Interviewer: What is the target?

Designer: It is the chi subunit of DNA polymerase III from Hyphomicrobiales, possibly just one domain of it. The site is an acid-rich stretch of helix and loops with exposed aromatic side chains.

Interviewer: The target sequence is: MTEVLFYQMTSQPLEKALPALLEKCLERKWKVVVQAAAPERIAALDDALWTYSDDSFLPHAADGDGAEETIWLTTTELNPNGAHVRVLVDGAQPPDLASYARALILFDGHDPEALDATRAQWRTLKSAGHEVTYWRQAEDGRWKREA

The starting design, a 76-residue minibinder, is: RDVLDKAIAMMKEELEEEFGSPELADEVMGRAVARLEEEFGGLDPEERRRQKREPLRSFMDLIREAKREIRERLAA

How do they meet?

Designer: Binder helices 1 and 4 cover the target's Trp50, Phe57 and Pro59, while basic side chains reach toward the surrounding acids. All structures and binding outcomes here are computational estimates, and none has been measured. Each variant is built on the best design so far and compared with it.

Interviewer: How is binding affected by Ala7→Ser/Arg53→Phe?

Designer: Negatively, in the prediction. Binder Ala7 rests on the target's Phe57, and Arg53 forms a salt bridge with target Asp47 while lying against Trp50 and Thr51. The variant has no reliable pose. A hydroxyl beside an aromatic ring and a lost charge could each be costly.

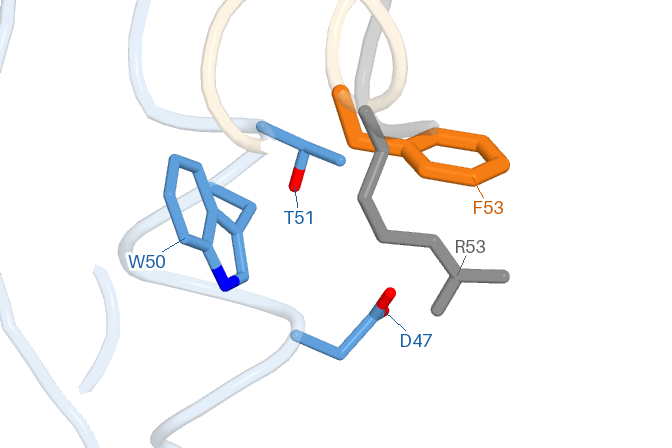
Arg53→Phe near target Asp47, Trp50 and Thr51, with the old side chain gray, the new one orange and target residues blue, as in all close-ups. These views use one predicted model apiece and draw its polar contacts as dashes; some don't hold up in repeat predictions, and the text doesn't count them.

Interviewer: Evaluate Met11→Trp: better binder, worse binder, or equivalent?

Designer: Worse, by prediction. Met11, on helix 1, touches the target's Phe57, and with tryptophan the binder cannot be placed confidently. A rigid indole may not fit where flexible methionine does.

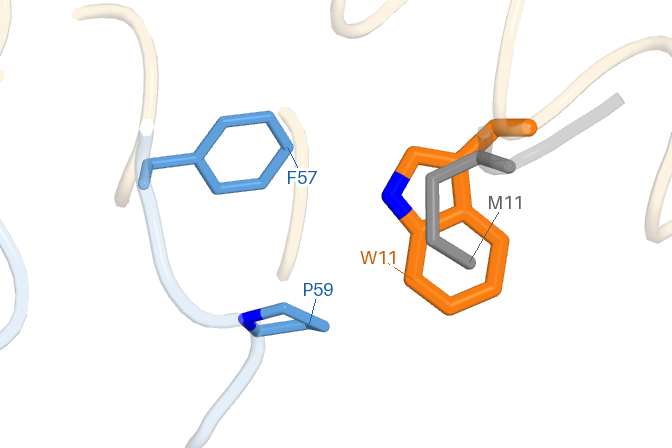
Met11→Trp beside target Phe57 and Pro59.

Interviewer: Rate Val3→Tyr/Leu56→Trp as a modification to binding.

Designer: Harmful, most likely. Val3 sits against target Asp54, Asp55 and Ser56, and Leu56 against target Trp50 and Phe57. No dependable pose emerges with the two larger rings. Crowding is plausible, though it could arise at either position.

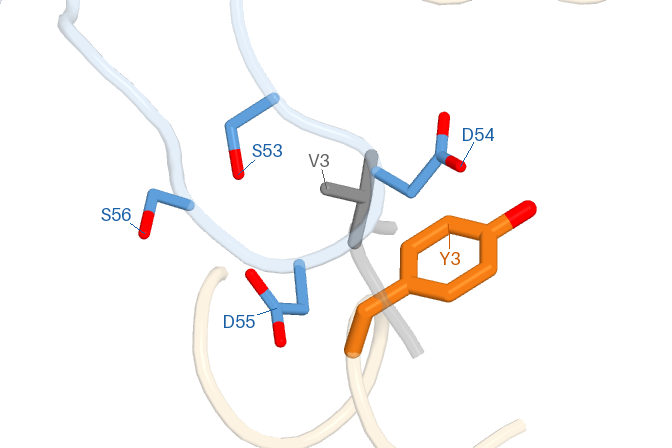
Val3→Tyr near target Ser53, Asp54, Asp55 and Ser56, with the variant laid onto the earlier design's pose.

Interviewer: Would Lys6→Leu/Met10→Ala be a stronger or a weaker candidate?

Designer: Weaker, it seems, and its placement is uncertain. Lys6 hydrogen-bonds to the backbone of target Asp55, which leucine's side chain cannot do. Met10 covers target Phe57 and Pro59, which alanine is probably too short to reach.

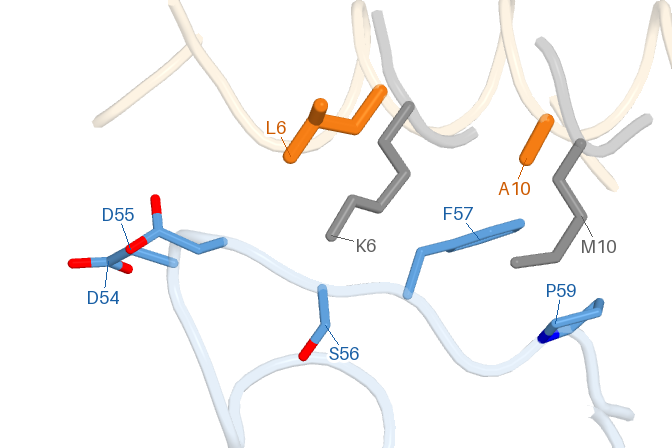
Lys6→Leu/Met10→Ala by target Asp54, Asp55, Ser56, Phe57 and Pro59.

Interviewer: If Glu14→Ile/Arg57→Lys were built, would it beat the best design so far?

Designer: Most likely yes, by a wide margin, so both substitutions are carried forward. Position 14 only grazes target Pro59 and Thr70, before and after. Lys57 stays on target Trp50 but gives up arginine's salt bridges to Asp46 and Asp47, while binder Lys67 gains a hydrogen bond to the target's Glu68 backbone. These contacts hardly explain so large a gain, though removing a negative charge near an acidic surface may help.

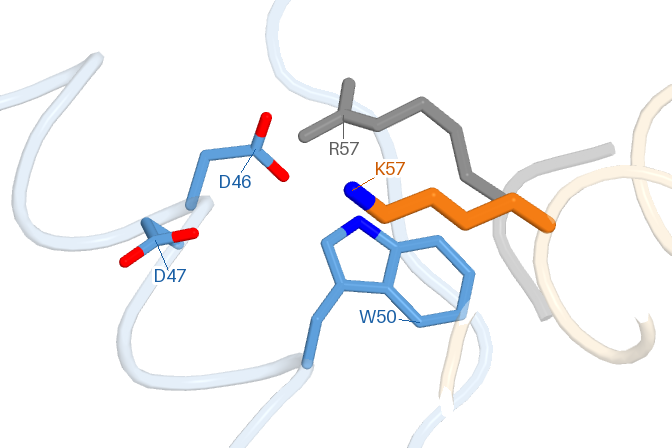
Arg57→Lys near target Asp46, Asp47 and Trp50.

Interviewer: What does Val3→Ile/Arg64→His do to binding?

Designer: It weakens it greatly, in the model. Ile3 touches target Asp55 and Ser56 just as valine does. On helix 4, His64 hydrogen-bonds to target Glu69 but loses arginine's salt bridge to it and its bond to the target's His60 backbone. That makes the shorter, mostly neutral histidine the likelier cause.

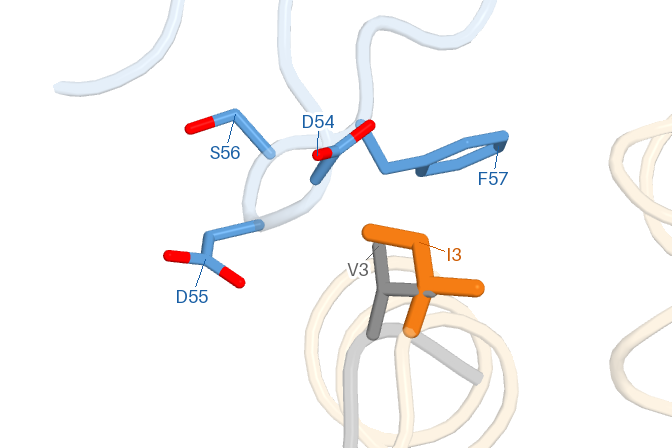
Val3→Ile beside target Asp54, Asp55, Ser56 and Phe57.

Interviewer: Is Arg1→Met/Lys67→Arg better, worse or equivalent?

Designer: A better binder, by prediction, and both substitutions stay. Position 1 has no lasting target contact either way. Arg67 keeps lysine's salt bridge, packing and backbone hydrogen bond with target Glu68, and binder Met60 returns to a contact with target Trp50. Arginine's broad guanidinium may hold the glutamate better, but its effect is not isolated.

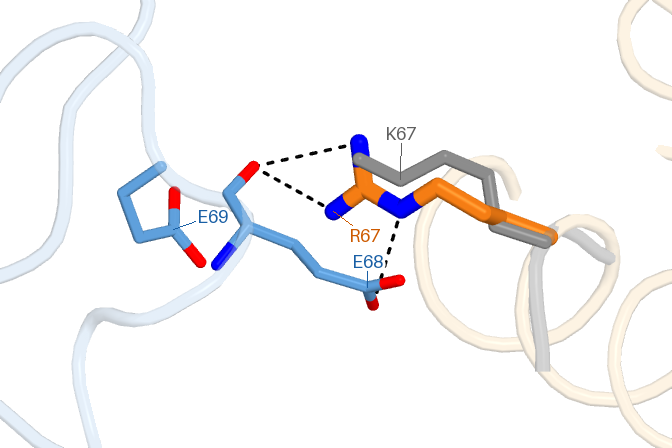
Lys67→Arg near target Glu68 and Glu69.

Interviewer: How would you rate Leu56→Met?

Designer: Probably harmful. Leu56 lies on the target's Phe57, whereas methionine shifts to Trp50. Binder Arg53 also trades its hydrogen bonds to the backbone of target Trp50 and Ser53 for a salt bridge with Asp47. Leucine's compact branch may be what seats this part of helix 4.

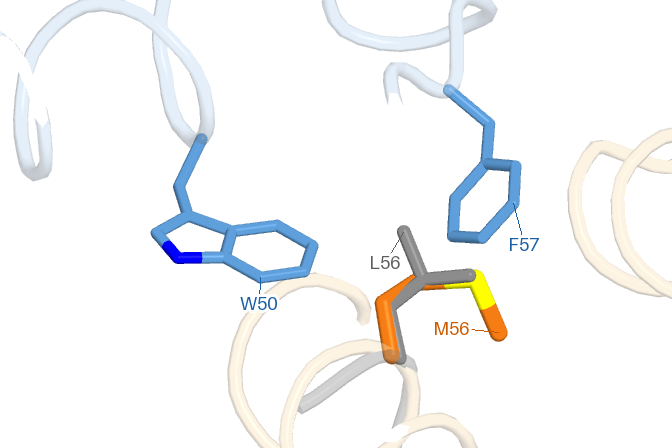
Leu56→Met with target Trp50 and Phe57.

Interviewer: Does Glu18→Gln make a stronger or a weaker candidate?

Designer: Stronger, it seems, and it becomes the best design so far. Glu18, on helix 1, puts a negative charge close to the target's Glu68. Glutamine is about the same size but neutral, and it hydrogen-bonds to that residue's backbone. A likely repulsion gives way to a favorable contact.

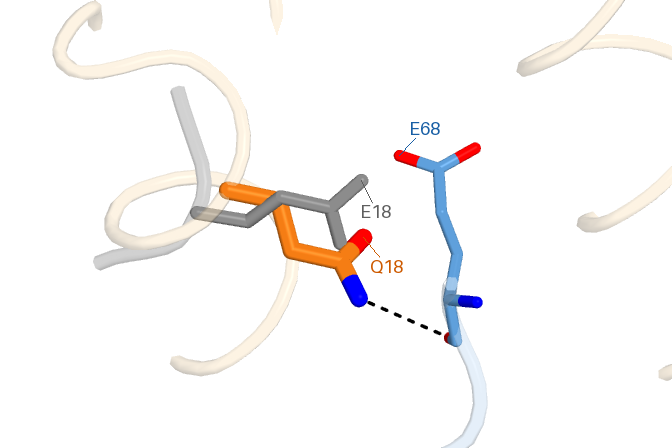
Glu18→Gln beside target Glu68.

Interviewer: Would Glu13→Val/Gln18→Glu beat that design?

Designer: Probably not; it would fall short. Glu18 again faces target Glu68 with a like charge, without the backbone bond. Val13 drops glutamate's salt bridge to target Lys29, although binder Glu17 takes that over, and Met10 loses touch with target Leu26. The reversal at position 18 could be enough on its own.

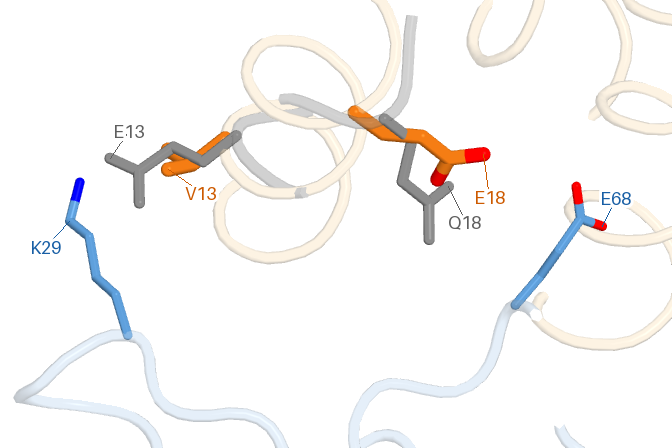
Gln18→Glu and Glu13→Val with target Lys29 and Glu68.

Interviewer: How does binding respond to Gln18→Arg?

Designer: Negatively, according to the model. Arginine keeps the bond to the target's Glu68 backbone and adds one to Thr70, but it also presses against the target's positive Lys31. With a charge of each sign nearby, this spot appears to suit a neutral side chain.

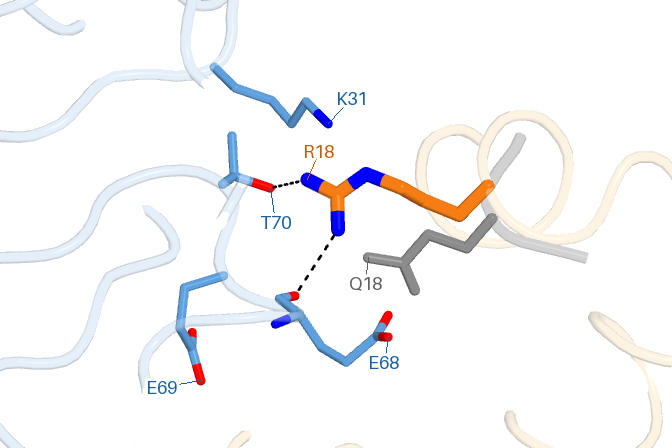
Gln18→Arg among target Lys31, Glu68, Glu69 and Thr70.

Interviewer: Evaluate Leu56→Phe/Met60→Leu: better, worse or equivalent?

Designer: Far worse, as computed. Phe56 still meets target Phe57, but position 60 moves from target Trp50 and Phe57 to Trp50 and Pro59. Binder Lys6 loses its bond to the target's Asp55 backbone, and Arg53 loses those to Trp50 and Ser53. Reshaping the hydrophobic center seems to disturb the polar contacts around it.

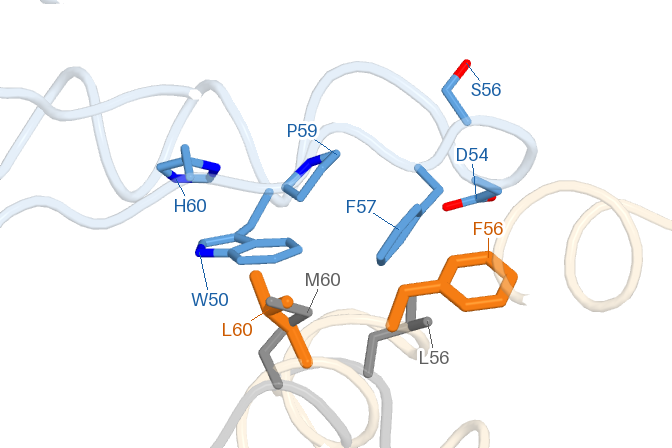
Met60→Leu and Leu56→Phe by target Trp50, Asp54, Ser56, Phe57, Pro59 and His60.

Interviewer: Rate Lys57→Arg/Arg67→Ala for binding.

Designer: Harmful, most likely. Arg57 rests on target Trp50 as lysine does, with no new salt bridge. Ala67 gives up all of arginine's hold on target Glu68, and extra packing there by binder Arg71 apparently cannot compensate. That loss is the more obvious suspect.

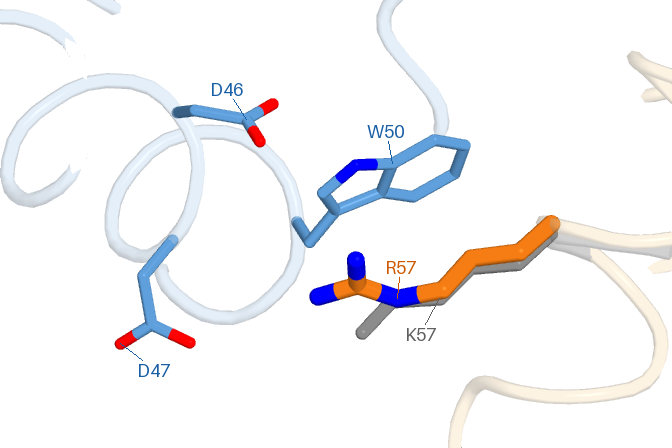
Lys57→Arg near target Asp46, Asp47 and Trp50.

Interviewer: Would Glu17→Asp be stronger or weaker?

Designer: Neither; it seems equivalent, so Glu17 stays. Neither acid at this helix 1 position holds a steady target contact. Binder Arg53 stops touching target Asp54, with little apparent consequence.

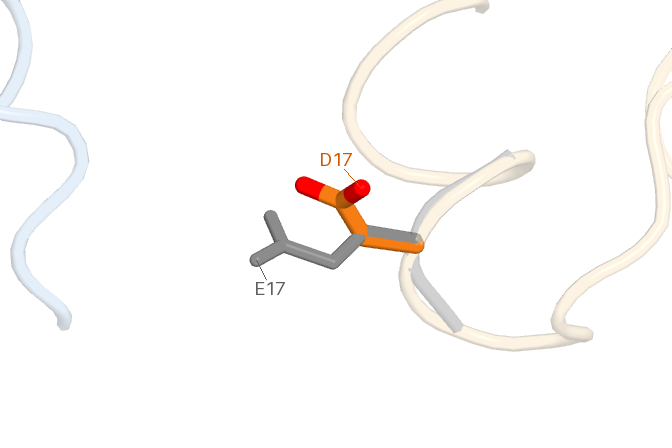
Glu17→Asp, with no target residue close enough to draw.

Interviewer: If Glu16→Arg were built, would it outdo the best design so far?

Designer: Probably not; they would be even, and Glu16 is kept. Neither side chain engages the target consistently, which may be why even reversing the charge matters so little.

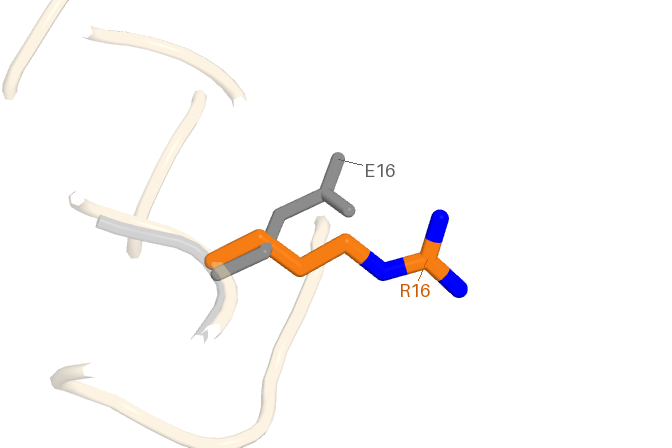
Glu16→Arg, with no target residue near enough to show.

Interviewer: How is binding affected by Met10→Ile/Arg53→Lys?

Designer: Positively, in the prediction, and both are carried forward. Ile10 covers target Leu26, Phe57 and Pro59, as methionine does, with a less flexible side chain. Lys53 keeps the bonds to the backbone of target Trp50, Ser53 and Ser56, loses the one to Asp54, and adds one to the Ser56 side chain. Its compact amine may fit this loop well, though either substitution could supply the gain.

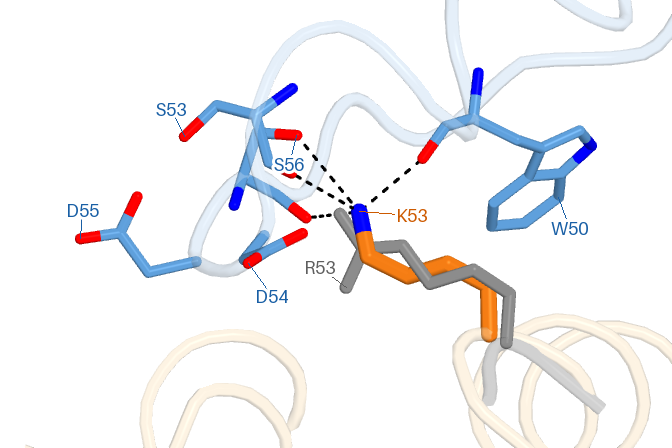
Arg53→Lys with target Trp50, Ser53, Asp54, Asp55 and Ser56.

Interviewer: Is Lys6→Glu/Arg71→Ile a better, worse or equivalent binder?

Designer: A much worse one, by prediction. Glu6 loses lysine's bond to the target's Asp55 backbone and only brushes that loop, while Ile71 loses the salt bridge to target Glu68. Binder Lys53 also leaves the backbone of target Trp50 and Ser53 for Asp47. Stripping positive charge from both ends of an acidic site is a plausible cause.

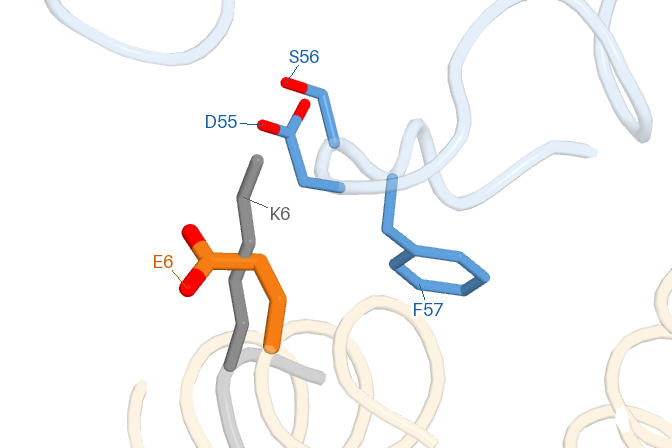
Lys6→Glu near target Asp55, Ser56 and Phe57.

Interviewer: What rating does Gln18→Glu/Lys57→Arg get?

Designer: Very harmful, most likely. Glu18 again swaps a backbone bond for a like charge beside target Glu68. Arg57 stays on target Trp50 and gains a salt bridge to Asp47, and binder Lys52 gains one to target Asp54. However, Lys53 loses its bonds to the target's Trp50 and Ser53 backbone. The added salt bridges do not appear to offset these losses.

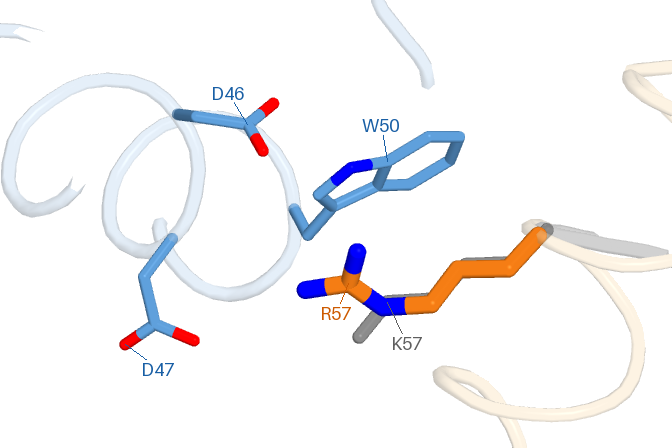
Lys57→Arg beside target Asp46, Asp47 and Trp50.

Interviewer: Which design is best overall?

Designer: The one carrying Arg1→Met/Met10→Ile/Glu14→Ile/Glu18→Gln/Arg53→Lys/Arg57→Lys/Lys67→Arg. It is predicted to bind far better than the starting design, with a confidently modelled interface.

Its sequence is: MDVLDKAIAIMKEILEEQFGSPELADEVMGRAVARLEEEFGGLDPEERRRQKKEPLKSFMDLIREARREIRERLAA

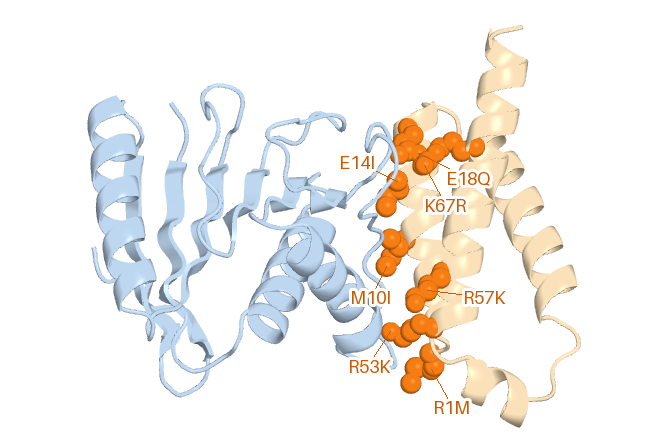
The whole final complex, with the target pale blue, the binder pale orange and side chains that differ from the start as orange spheres.

Interviewer: So what does this target want from a binder?

Designer: The predictions favor a closely fitted hydrophobic center over the target's Trp50, Phe57 and Pro59, made of binder Ala7, Ile10, Met11, Leu56 and Met60, with Val3 at the edge. They favor Lys57 against target Trp50, and Lys6 and Lys53 donating hydrogen bonds to the target backbone from Trp50 to Ser56. On the other flank, they favor binder Arg64, Arg67 and Arg71 pairing with target Glu68 and Glu69, alongside neutral Gln18. Many of these preferences rest on paired substitutions, so individual credit is uncertain.

They disfavor bulky aromatics in the center, even a modest change to Leu56, either charge at position 18, and removal of the basic residues around the rim. Binder positions 16 and 17 look tolerant. Above all, avoid trading the hydrogen bonds at position 53 for a salt bridge to target Asp47: the variants that make that exchange are all predicted to bind worse.